The starting design was a 70-residue minibinder directed at the response regulator receiver domain protein (CheY) of Rhodospirillum rubrum.

Target sequence: MTDTVNDQQSDLVLIVGENPITREVLSRWLSADGWMVIATDSGPKALTQAAERRPGVMLVDLDQPEAEGDETFARLRQIPAYAPRLLALLSHAPPARRQALRQVGVLGVFVKPIDLKSVSAFLGAPDGQESCR

Starting design: SSVEANIRQVRRMIRFFKKNGPDDPQAKDILKLLRQLLKKYRRLAENGGGFEDRRERRRRRRRRRRERDD

A model of the two together, with the target as the first chain:
């Protein structure tokens, strides 16, 4: 294992989306679960933050222009030694859309209105909790 | 328009959390946040926060006054 792989911030979530209400609600909920949360409203800023902060989780709101979301996923895979848990949030997710998202590495798809407890259950506890007894 | 869309979204989310949210403290905290957001966006819709809306309204008043005098 390299030191750079171990420094993915497994307790850090990056939320990406143009909707300020979605960002505030998710940030508040996940912070209460014990996550560190950062949020941005653009794909390019998300890529900069991913490269700099290496969040262990990225949650991307895809109700904005889908082309920007697809480009963001493609460019995330170009960041060296970086494999975040990718989650997608959207208003409508038919089976073909879900399959396309799985093919680009999205691990979880959440349909609005968000079931926040389902997001928490999917993510589990922030990484540091397993080391505390 | 975007302020009014935000008000509609917050109201929809409040309704959703009241209907589908359990009585746990974390869900109650989200409902409190949503009510705070609703107040914020209603205030912005009424008169803004004293930003560009206040400056724009002053400019409109000054223009109307000059047109009357001219």
């Amino acid at each position: 294992m390299t030191d750079t792989v171990n420094d993915q911030q497994s307790d850090l979530v990056l939320i990406v989306g143009e909707n300020p209400i979605t960002r505030e609600v998710l940030s508040r909920w996940l912070s209460a679960d014990g996550w560190m949360v950062i949020a941005t409203d653009s794909g390019p800023k998300a890529l900069t933050q991913a490269a700099e902060r290496r969040p262990g989780v990225m949650l991307v709101d895809l109700d904005q222009p889908e082309a920007e979301g697809d480009e963001t996923f493609a460019r995330l895979r170009q960041i060296p030694a970086y494999a975040p848990r990718l989650l997608a949030l959207l208003s409508h997710a038919p089976p073909a859309r879900r399959q396309a998202l799985r093919q680009v590495g999205v691990l979880g798809v959440f349909v609005k209105p968000i079931d926040l407890k389902s997001v928490s259950a999917f993510l589990g506890a922030p990484d540091g909790q397993e080391s505390c007894r | 328009s975007s302020v009014e869309a935000n008000i509609r979204q917050v109201r929809r989310m409040i309704r959703f959390f009241k209907k589908n949210g359990p009585d746990d403290p974390q869900a109650k905290d989200i409902l409190k946040l949503l009510r705070q957001l609703l107040k914020k966006y209603r205030r912005l819709a009424e008169n803004g926060g004293g930003f560009e809306d206040r400056r724009e309204r002053r400019r409109r008043r000054r223009r109307r006054r000059r047109e009357r005098d001219d």

All structures and binding outcomes below were computed, and none was measured.

The binder laid its first two helices across a helix of the target and a neighbouring loop. In helix 1, Asn6, Gln9 and Val10 gathered around target Ile21, while Met13, Phe16 and Phe17 met target Val25, Pro113 and Leu116, respectively. In helix 2, Ile30 sat among target Val25, Arg28, Trp29 and Leu116, with Leu33 and Tyr41 extending the nonpolar face. Binder Asp24 and Asp29 formed salt bridges with target Lys117 and Arg28.

Each round altered the best design so far, called the template, and was compared with it.

## Round 1

Given Q9S, V10A and Q26K, the binder was predicted to bind the target better. In helix 1, the smaller Ser9 and Ala10 still touched target Ile21, and Ser9 kept the hydrogen bond to target Asn19. In helix 2, Lys26 stayed against target Trp29 and exchanged the glutamine's hydrogen bonds for a salt bridge with target Asp33.

Binder Asn6, Leu34 and Leu37 also gained contacts with target Pro20, Val25 and Ile21, respectively. Shorter side chains may have let the helices settle closer, although no replacement could be credited alone. All three entered the template.

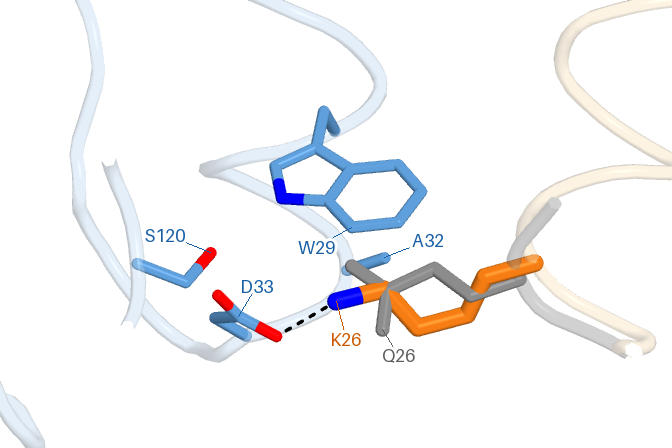
Q26K beside target Trp29, Ala32 and Asp33, with the old side chain gray, the new one orange and target residues blue. Only one of the repeated predictions is pictured each time, with dashes for its possible hydrogen bonds; some don't hold up in repeat predictions, and the text doesn't count them.

## Round 2

The modelled grip of the F17Y, A27L variant tightened. Tyr17 preserved the phenylalanine's contact with target Leu116, and its hydroxyl added a hydrogen bond to the backbone of target Ile114. Ala27 had only grazed target Trp29, whereas Leu27 rested against it. Binder Met13 meanwhile moved from target Val25 to Ile21 and Thr22. Both the new hydrogen bond and the fuller cover of the tryptophan plausibly helped, and the pair was carried forward.

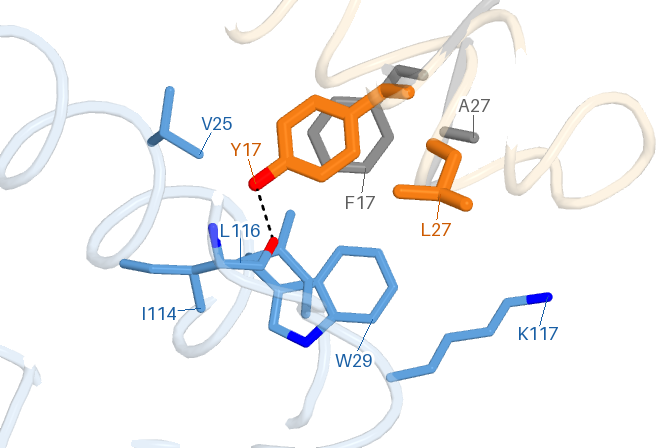
F17Y and A27L among target Val25, Trp29, Ile114, Leu116 and Lys117.

## Round 3

Predicted binding after F16Y, L31R and R64E was sharply reduced, and the variant could not be placed reliably on the target. Phe16 had lain against target Pro113, but neither Leu31 in helix 2 nor Arg64 in helix 3 had made steady contact. A charge in place of Leu31 might have disturbed the binder's own fold, though the contacts did not establish a cause. The template was retained.

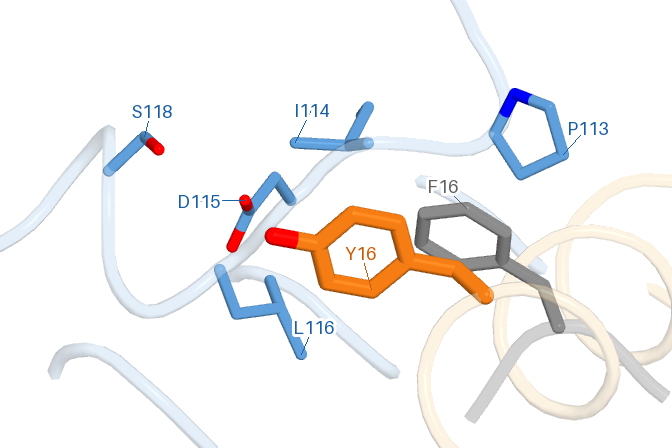
F16Y near target Pro113, Ile114 and Asp115, with the variant laid onto the earlier design's pose.

## Round 4

With F16Y and Q36K, the variant was expected to match the template, which stayed in place. Tyr16 met target Pro113 as phenylalanine had, consistent with either aromatic ring suiting the proline. Position 36 in helix 2 had no stable contact before or after. F16Y alone was therefore unlikely to explain round 3.

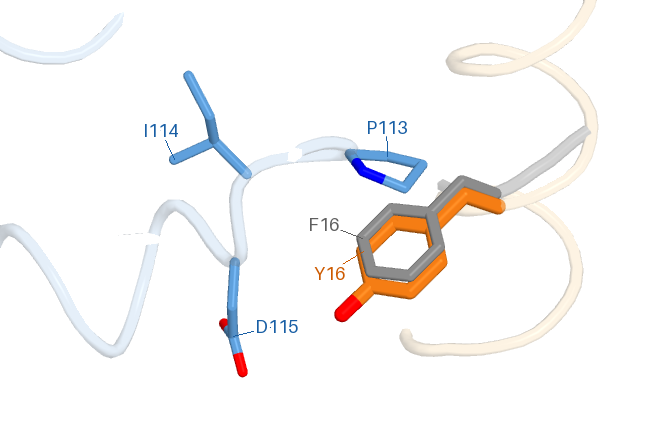
F16Y beside target Pro113, Ile114 and Asp115.

## Round 5

Given M13L and R64E, the binder was predicted to bind about as well as before, and neither was adopted. Leu13 traded the methionine's contacts with target Ile21 and Thr22 for one with target Pro113, apparently an even exchange. Glu64 remained off the interface. This left L31R as the main suspect in round 3, although it was never tested alone.

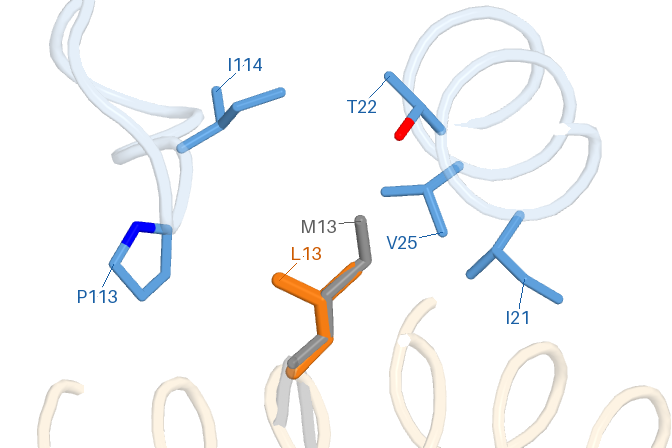
M13L among target Ile21, Thr22, Val25 and Pro113.

## Round 6

The computed grip of the M13L, K32R, R54E variant neither tightened nor loosened appreciably. Leu13 again turned from target Ile21 and Thr22 to Pro113. Positions 32 in helix 2 and 54 in helix 3 did not engage the target, which may explain why even a charge reversal was tolerated. The template was unchanged.

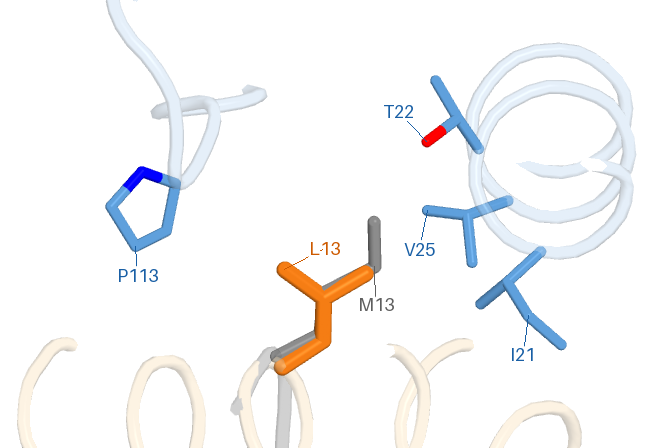
M13L with target Ile21, Thr22, Val25 and Pro113.

## Round 7

Predicted binding after F16Y and E52D was essentially unchanged. Tyr16 again preserved the contact with target Pro113 without finding a hydrogen-bond partner on the target. E52D shortened an acidic loop residue that lay outside the interface. Neither was kept.

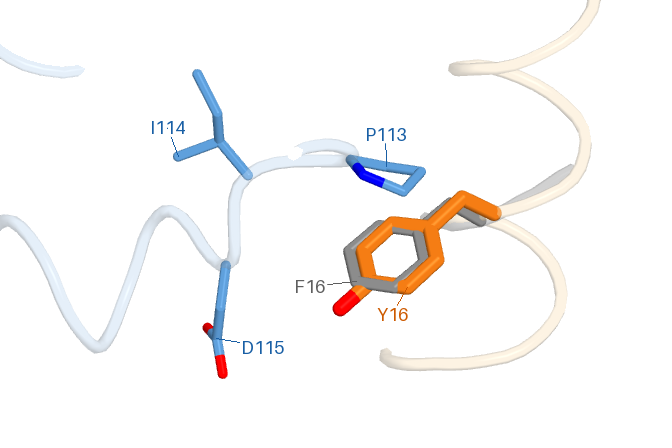
F16Y next to target Pro113, Ile114 and Asp115.

## Round 8

With P22A and K32R, the variant was expected to perform on a par with the template. Neither position held a steady target contact in either form, and the loop between the first two helices seemed to tolerate losing its rigid proline. The template stood.

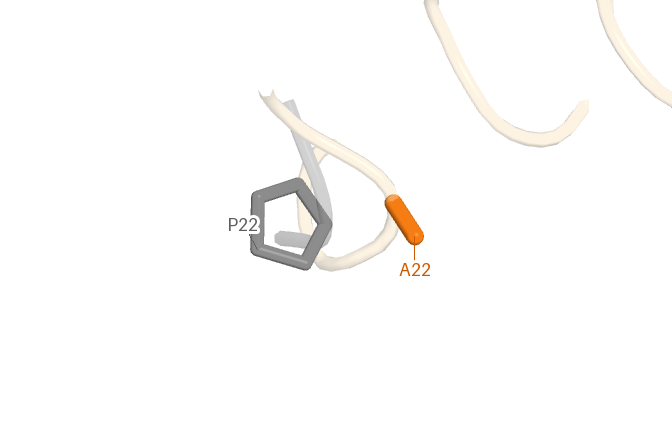
P22A, with no target residue close enough to be drawn.

## Round 9

Given M13V, Y17V and L37F, the binder was predicted to bind far worse. Val17 lost both the hydrogen bond to target Ile114 and the contact with target Leu116. Val13 left target Ile21 and Thr22 and only brushed Pro113, while Phe37 kept the leucine's contacts with target Ile21 and Glu24. The salt bridge from binder Asp29 to target Arg28 also disappeared. The valines were probably too short to fill their sites, and the variant was discarded.

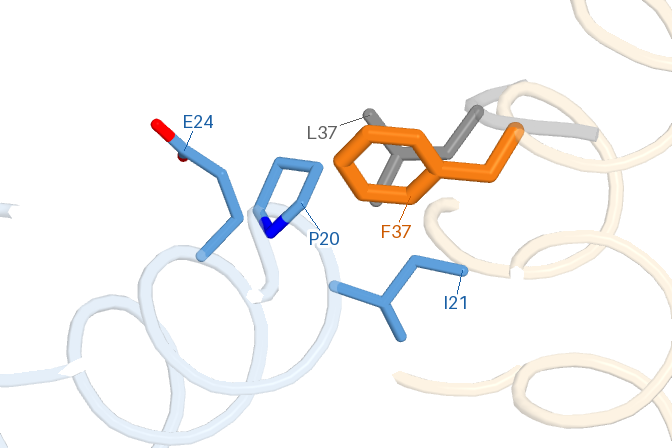
L37F beside target Pro20, Ile21 and Glu24.

## Round 10

The modelled grip of the S1N, L34F variant loosened greatly, and no dependable binding arrangement emerged. Ser1 had merely skimmed target Glu18, Asn19 and Pro20, whereas Leu34 had rested on target Val25. A bulky ring at position 34 may have crowded the interface or the binder's core, but its effect was not isolated. Neither replacement was adopted.

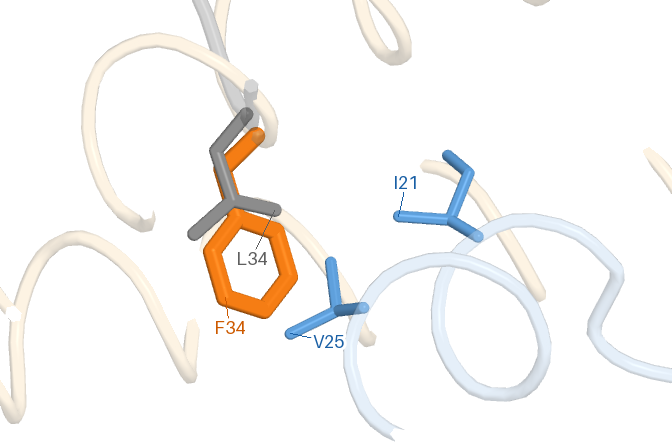
L34F near target Ile21 and Val25.

## Round 11

Predicted binding after S1Q and M13N was about the same. Gln1 reached target Asn19 more fully than serine had. Asn13 made only glancing contact with target Ile21 and Pro113, and binder Asn6 lost target Ile21. Position 13 thus appeared not to need a large nonpolar side chain, unless Gln1 compensated. The template was kept.

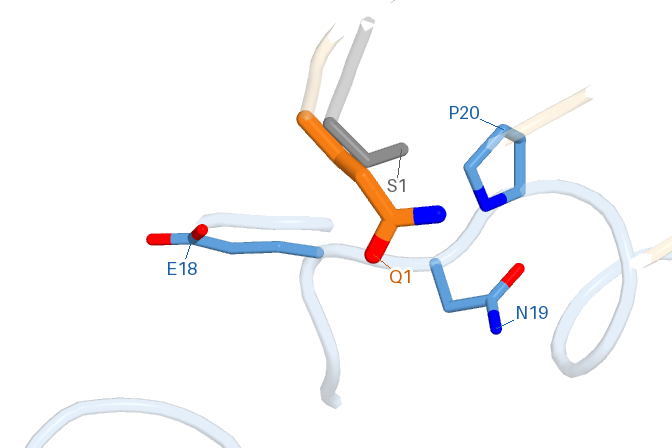
S1Q beside target Glu18, Asn19 and Pro20.

## Round 12

With M13I and Y17K, the template was expected to remain much the better binder. Ile13 held on to target Ile21 but not Thr22, and Lys17 replaced neither of the tyrosine's interactions. The binder shifted, separating its Asn6 from target Pro20 and Ile21 and breaking the hydrogen bond from its Ser9 to target Asn19. A flexible, charged lysine was probably a poor substitute for a ring against target Leu116.

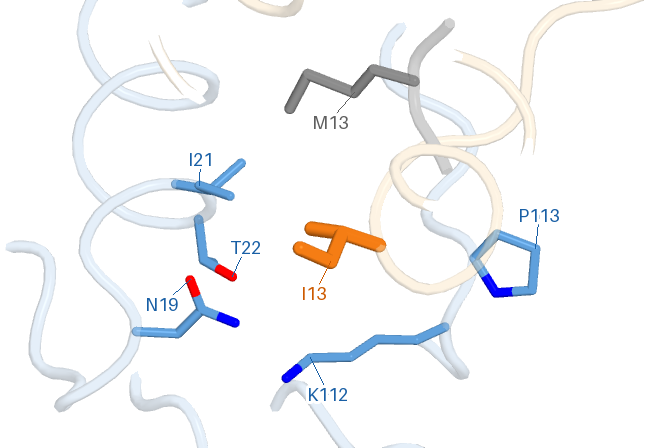
M13I near target Asn19, Ile21, Thr22 and Pro113, with the old binder laid onto the new pose.

## Round 13

Given S1D, S9Y and F16I, the binder was predicted to bind far worse, and the template was retained. Tyr9 touched target Ile21, Lys112 and Pro113 but gave up the hydrogen bond to target Asn19. Ile16 still met target Pro113, and Asp1 made no lasting contact. Binder Ala10 and Met13 lost target Ile21, and binder Asn6 lost target Pro20, suggesting that the large tyrosine propped helix 1 away from the surface.

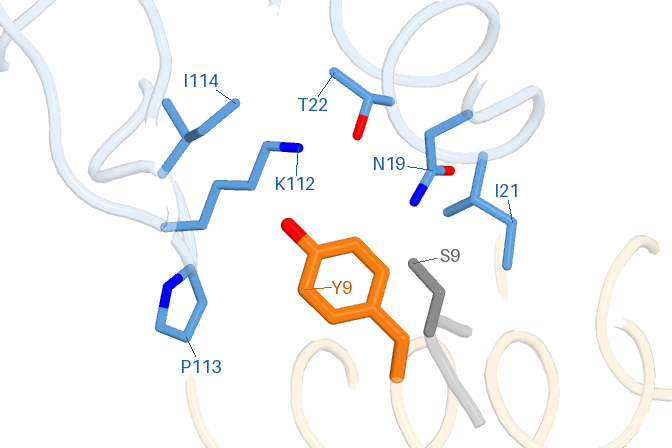
S9Y among target Asn19, Ile21, Lys112 and Pro113.

## Round 14

The computed grip of the Y17S, I30V variant loosened greatly. Ser17 carried a hydroxyl but evidently lacked the reach to engage target Ile114 or Leu116. Val30, one carbon smaller than isoleucine, kept target Trp29 and Leu116 but lost Val25 and Arg28. Both replacements thinned the centre of the interface, so either could have been responsible. They were not carried forward.

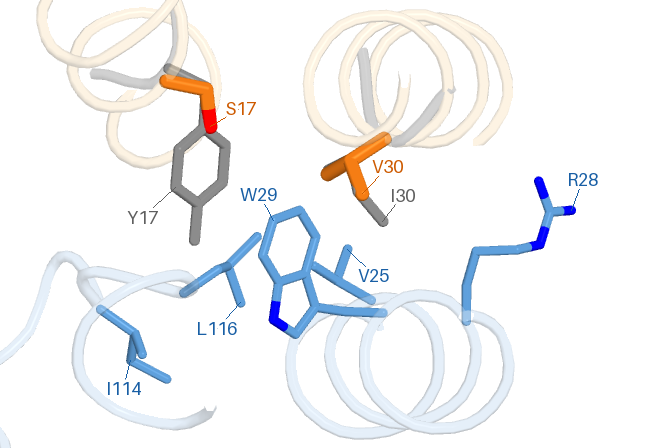
I30V and Y17S among target Val25, Arg28, Trp29, Ile114 and Leu116.

## Round 15

Predicted binding after D29W and Y41E was reduced. The binder's new Trp29 lay against target Arg28 but could not form the aspartate's salt bridge. Glu41 still touched target Ile21, placing a charge where an aromatic ring had met this nonpolar residue. Binder Asn6, Ser9 and Met13 also lost that isoleucine. Either change in chemistry may have been costly, and the template stayed.

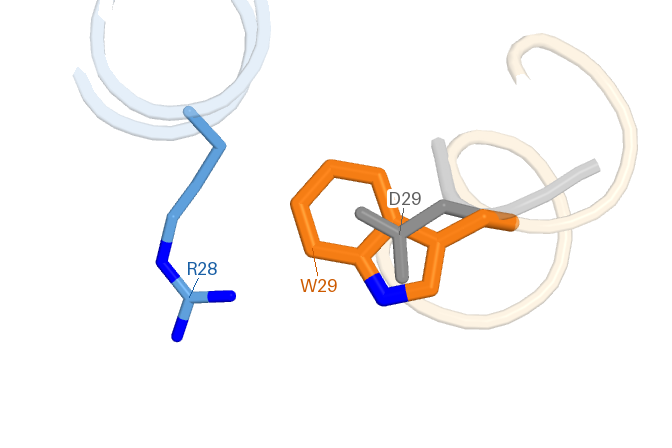
D29W beside target Arg28.

## Round 16

With S1H and L33D, the template was expected to outperform the variant by a wide margin. His1 gained contact with target Glu18. Binder Leu33 had covered target Glu24, Val25 and Arg28, but the aspartate kept only Arg28, forming a salt bridge as binder Asp29 lost its own. The variant thus appeared to sacrifice nonpolar contact merely to relocate a charge pair, and it was set aside.

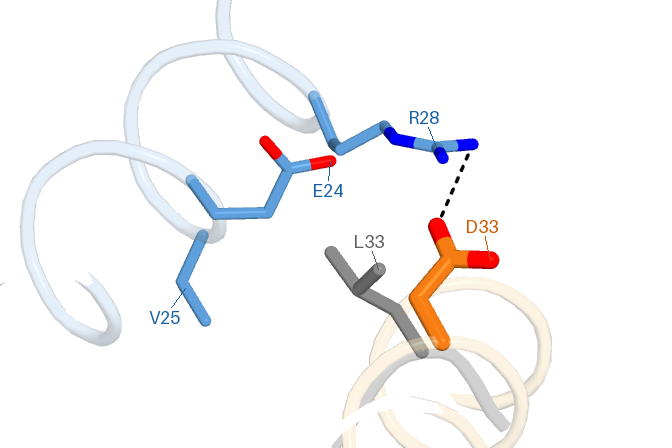
L33D beside target Glu24, Val25 and Arg28.

## Round 17

Given S1T and L37H, the binder was predicted to bind far worse. Thr1 had no steady target contact. His37 formed a hydrogen bond with target Glu24 but abandoned the leucine's contact with target Ile21, which binder Ser9 and Ala10 lost as well. An exposed hydrogen bond probably could not repay the uncovering of this isoleucine. The template was unchanged.

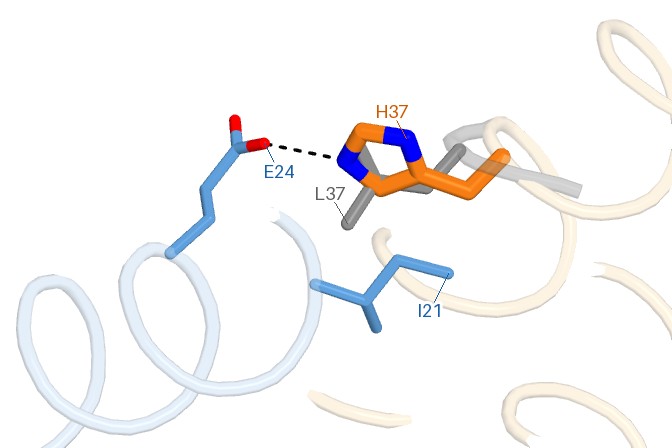
L37H next to target Ile21 and Glu24.

## Round 18

The modelled grip of the Y17N, K26T variant loosened, and the binder adopted a different pose. Asn17 left target Ile114 and Leu116 and only grazed Ile21. Thr26 lost the lysine's contacts with target Trp29 and Ala32 and its salt bridge to target Asp33, ending up at the fringe of target Asn19. Removing both anchors probably freed the binder to move. Neither replacement was kept.

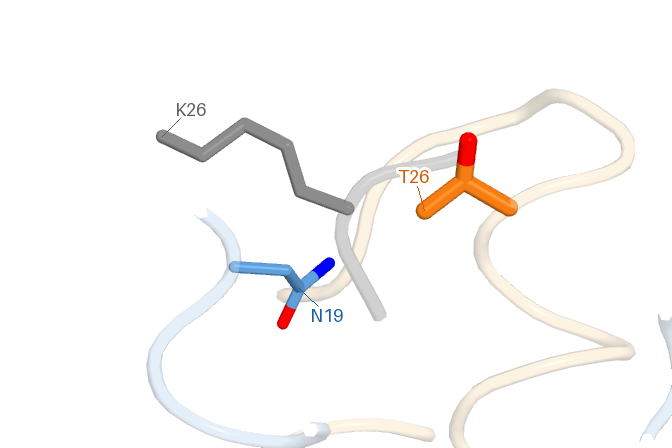
K26T near target Asn19, with the old binder laid onto the new pose.

## The final design

The best design was the template from round 2, carrying Q9S, V10A, F17Y, Q26K and A27L. It was predicted to bind far better than the starting design, with a confidently modelled interface.

Final design: SSVEANIRSARRMIRFYKKNGPDDPKLKDILKLLRQLLKKYRRLAENGGGFEDRRERRRRRRRRRRERDD

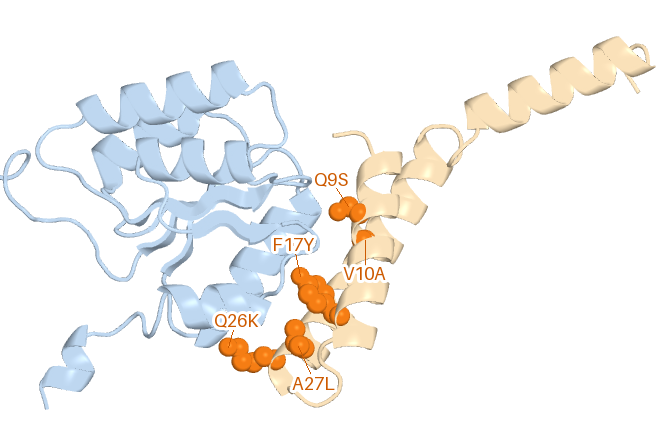
The whole final complex, with the target pale blue, the binder pale orange and side chains that differ from the start shown as orange spheres.

## What the target wants

The predictions favored close nonpolar cover of target Ile21, Val25, Trp29 and Leu116. On the binder, this came from Ile30 and leucines at 27, 33, 34 and 37, alongside Tyr41 and small side chains at 9 and 10. Tyr17 combined a ring against target Leu116 with a hydrogen bond to the backbone of target Ile114, and every variant that replaced it was predicted to bind worse. Around this core, binder Asp24, Lys26 and Asp29 complemented target Lys117, Asp33 and Arg28, while binder Ser9 bonded to target Asn19.

Binder position 16 accepted either phenylalanine or tyrosine, position 13 tolerated leucine or asparagine, and most changes away from the interface mattered little. Although replacements were always tested in combination, the predictions argued against added bulk at binder positions 9 and 34, a shorter side chain at 30, polar or charged residues at 31, 33 and 37, and giving up nonpolar contact for a new salt bridge or hydrogen bond.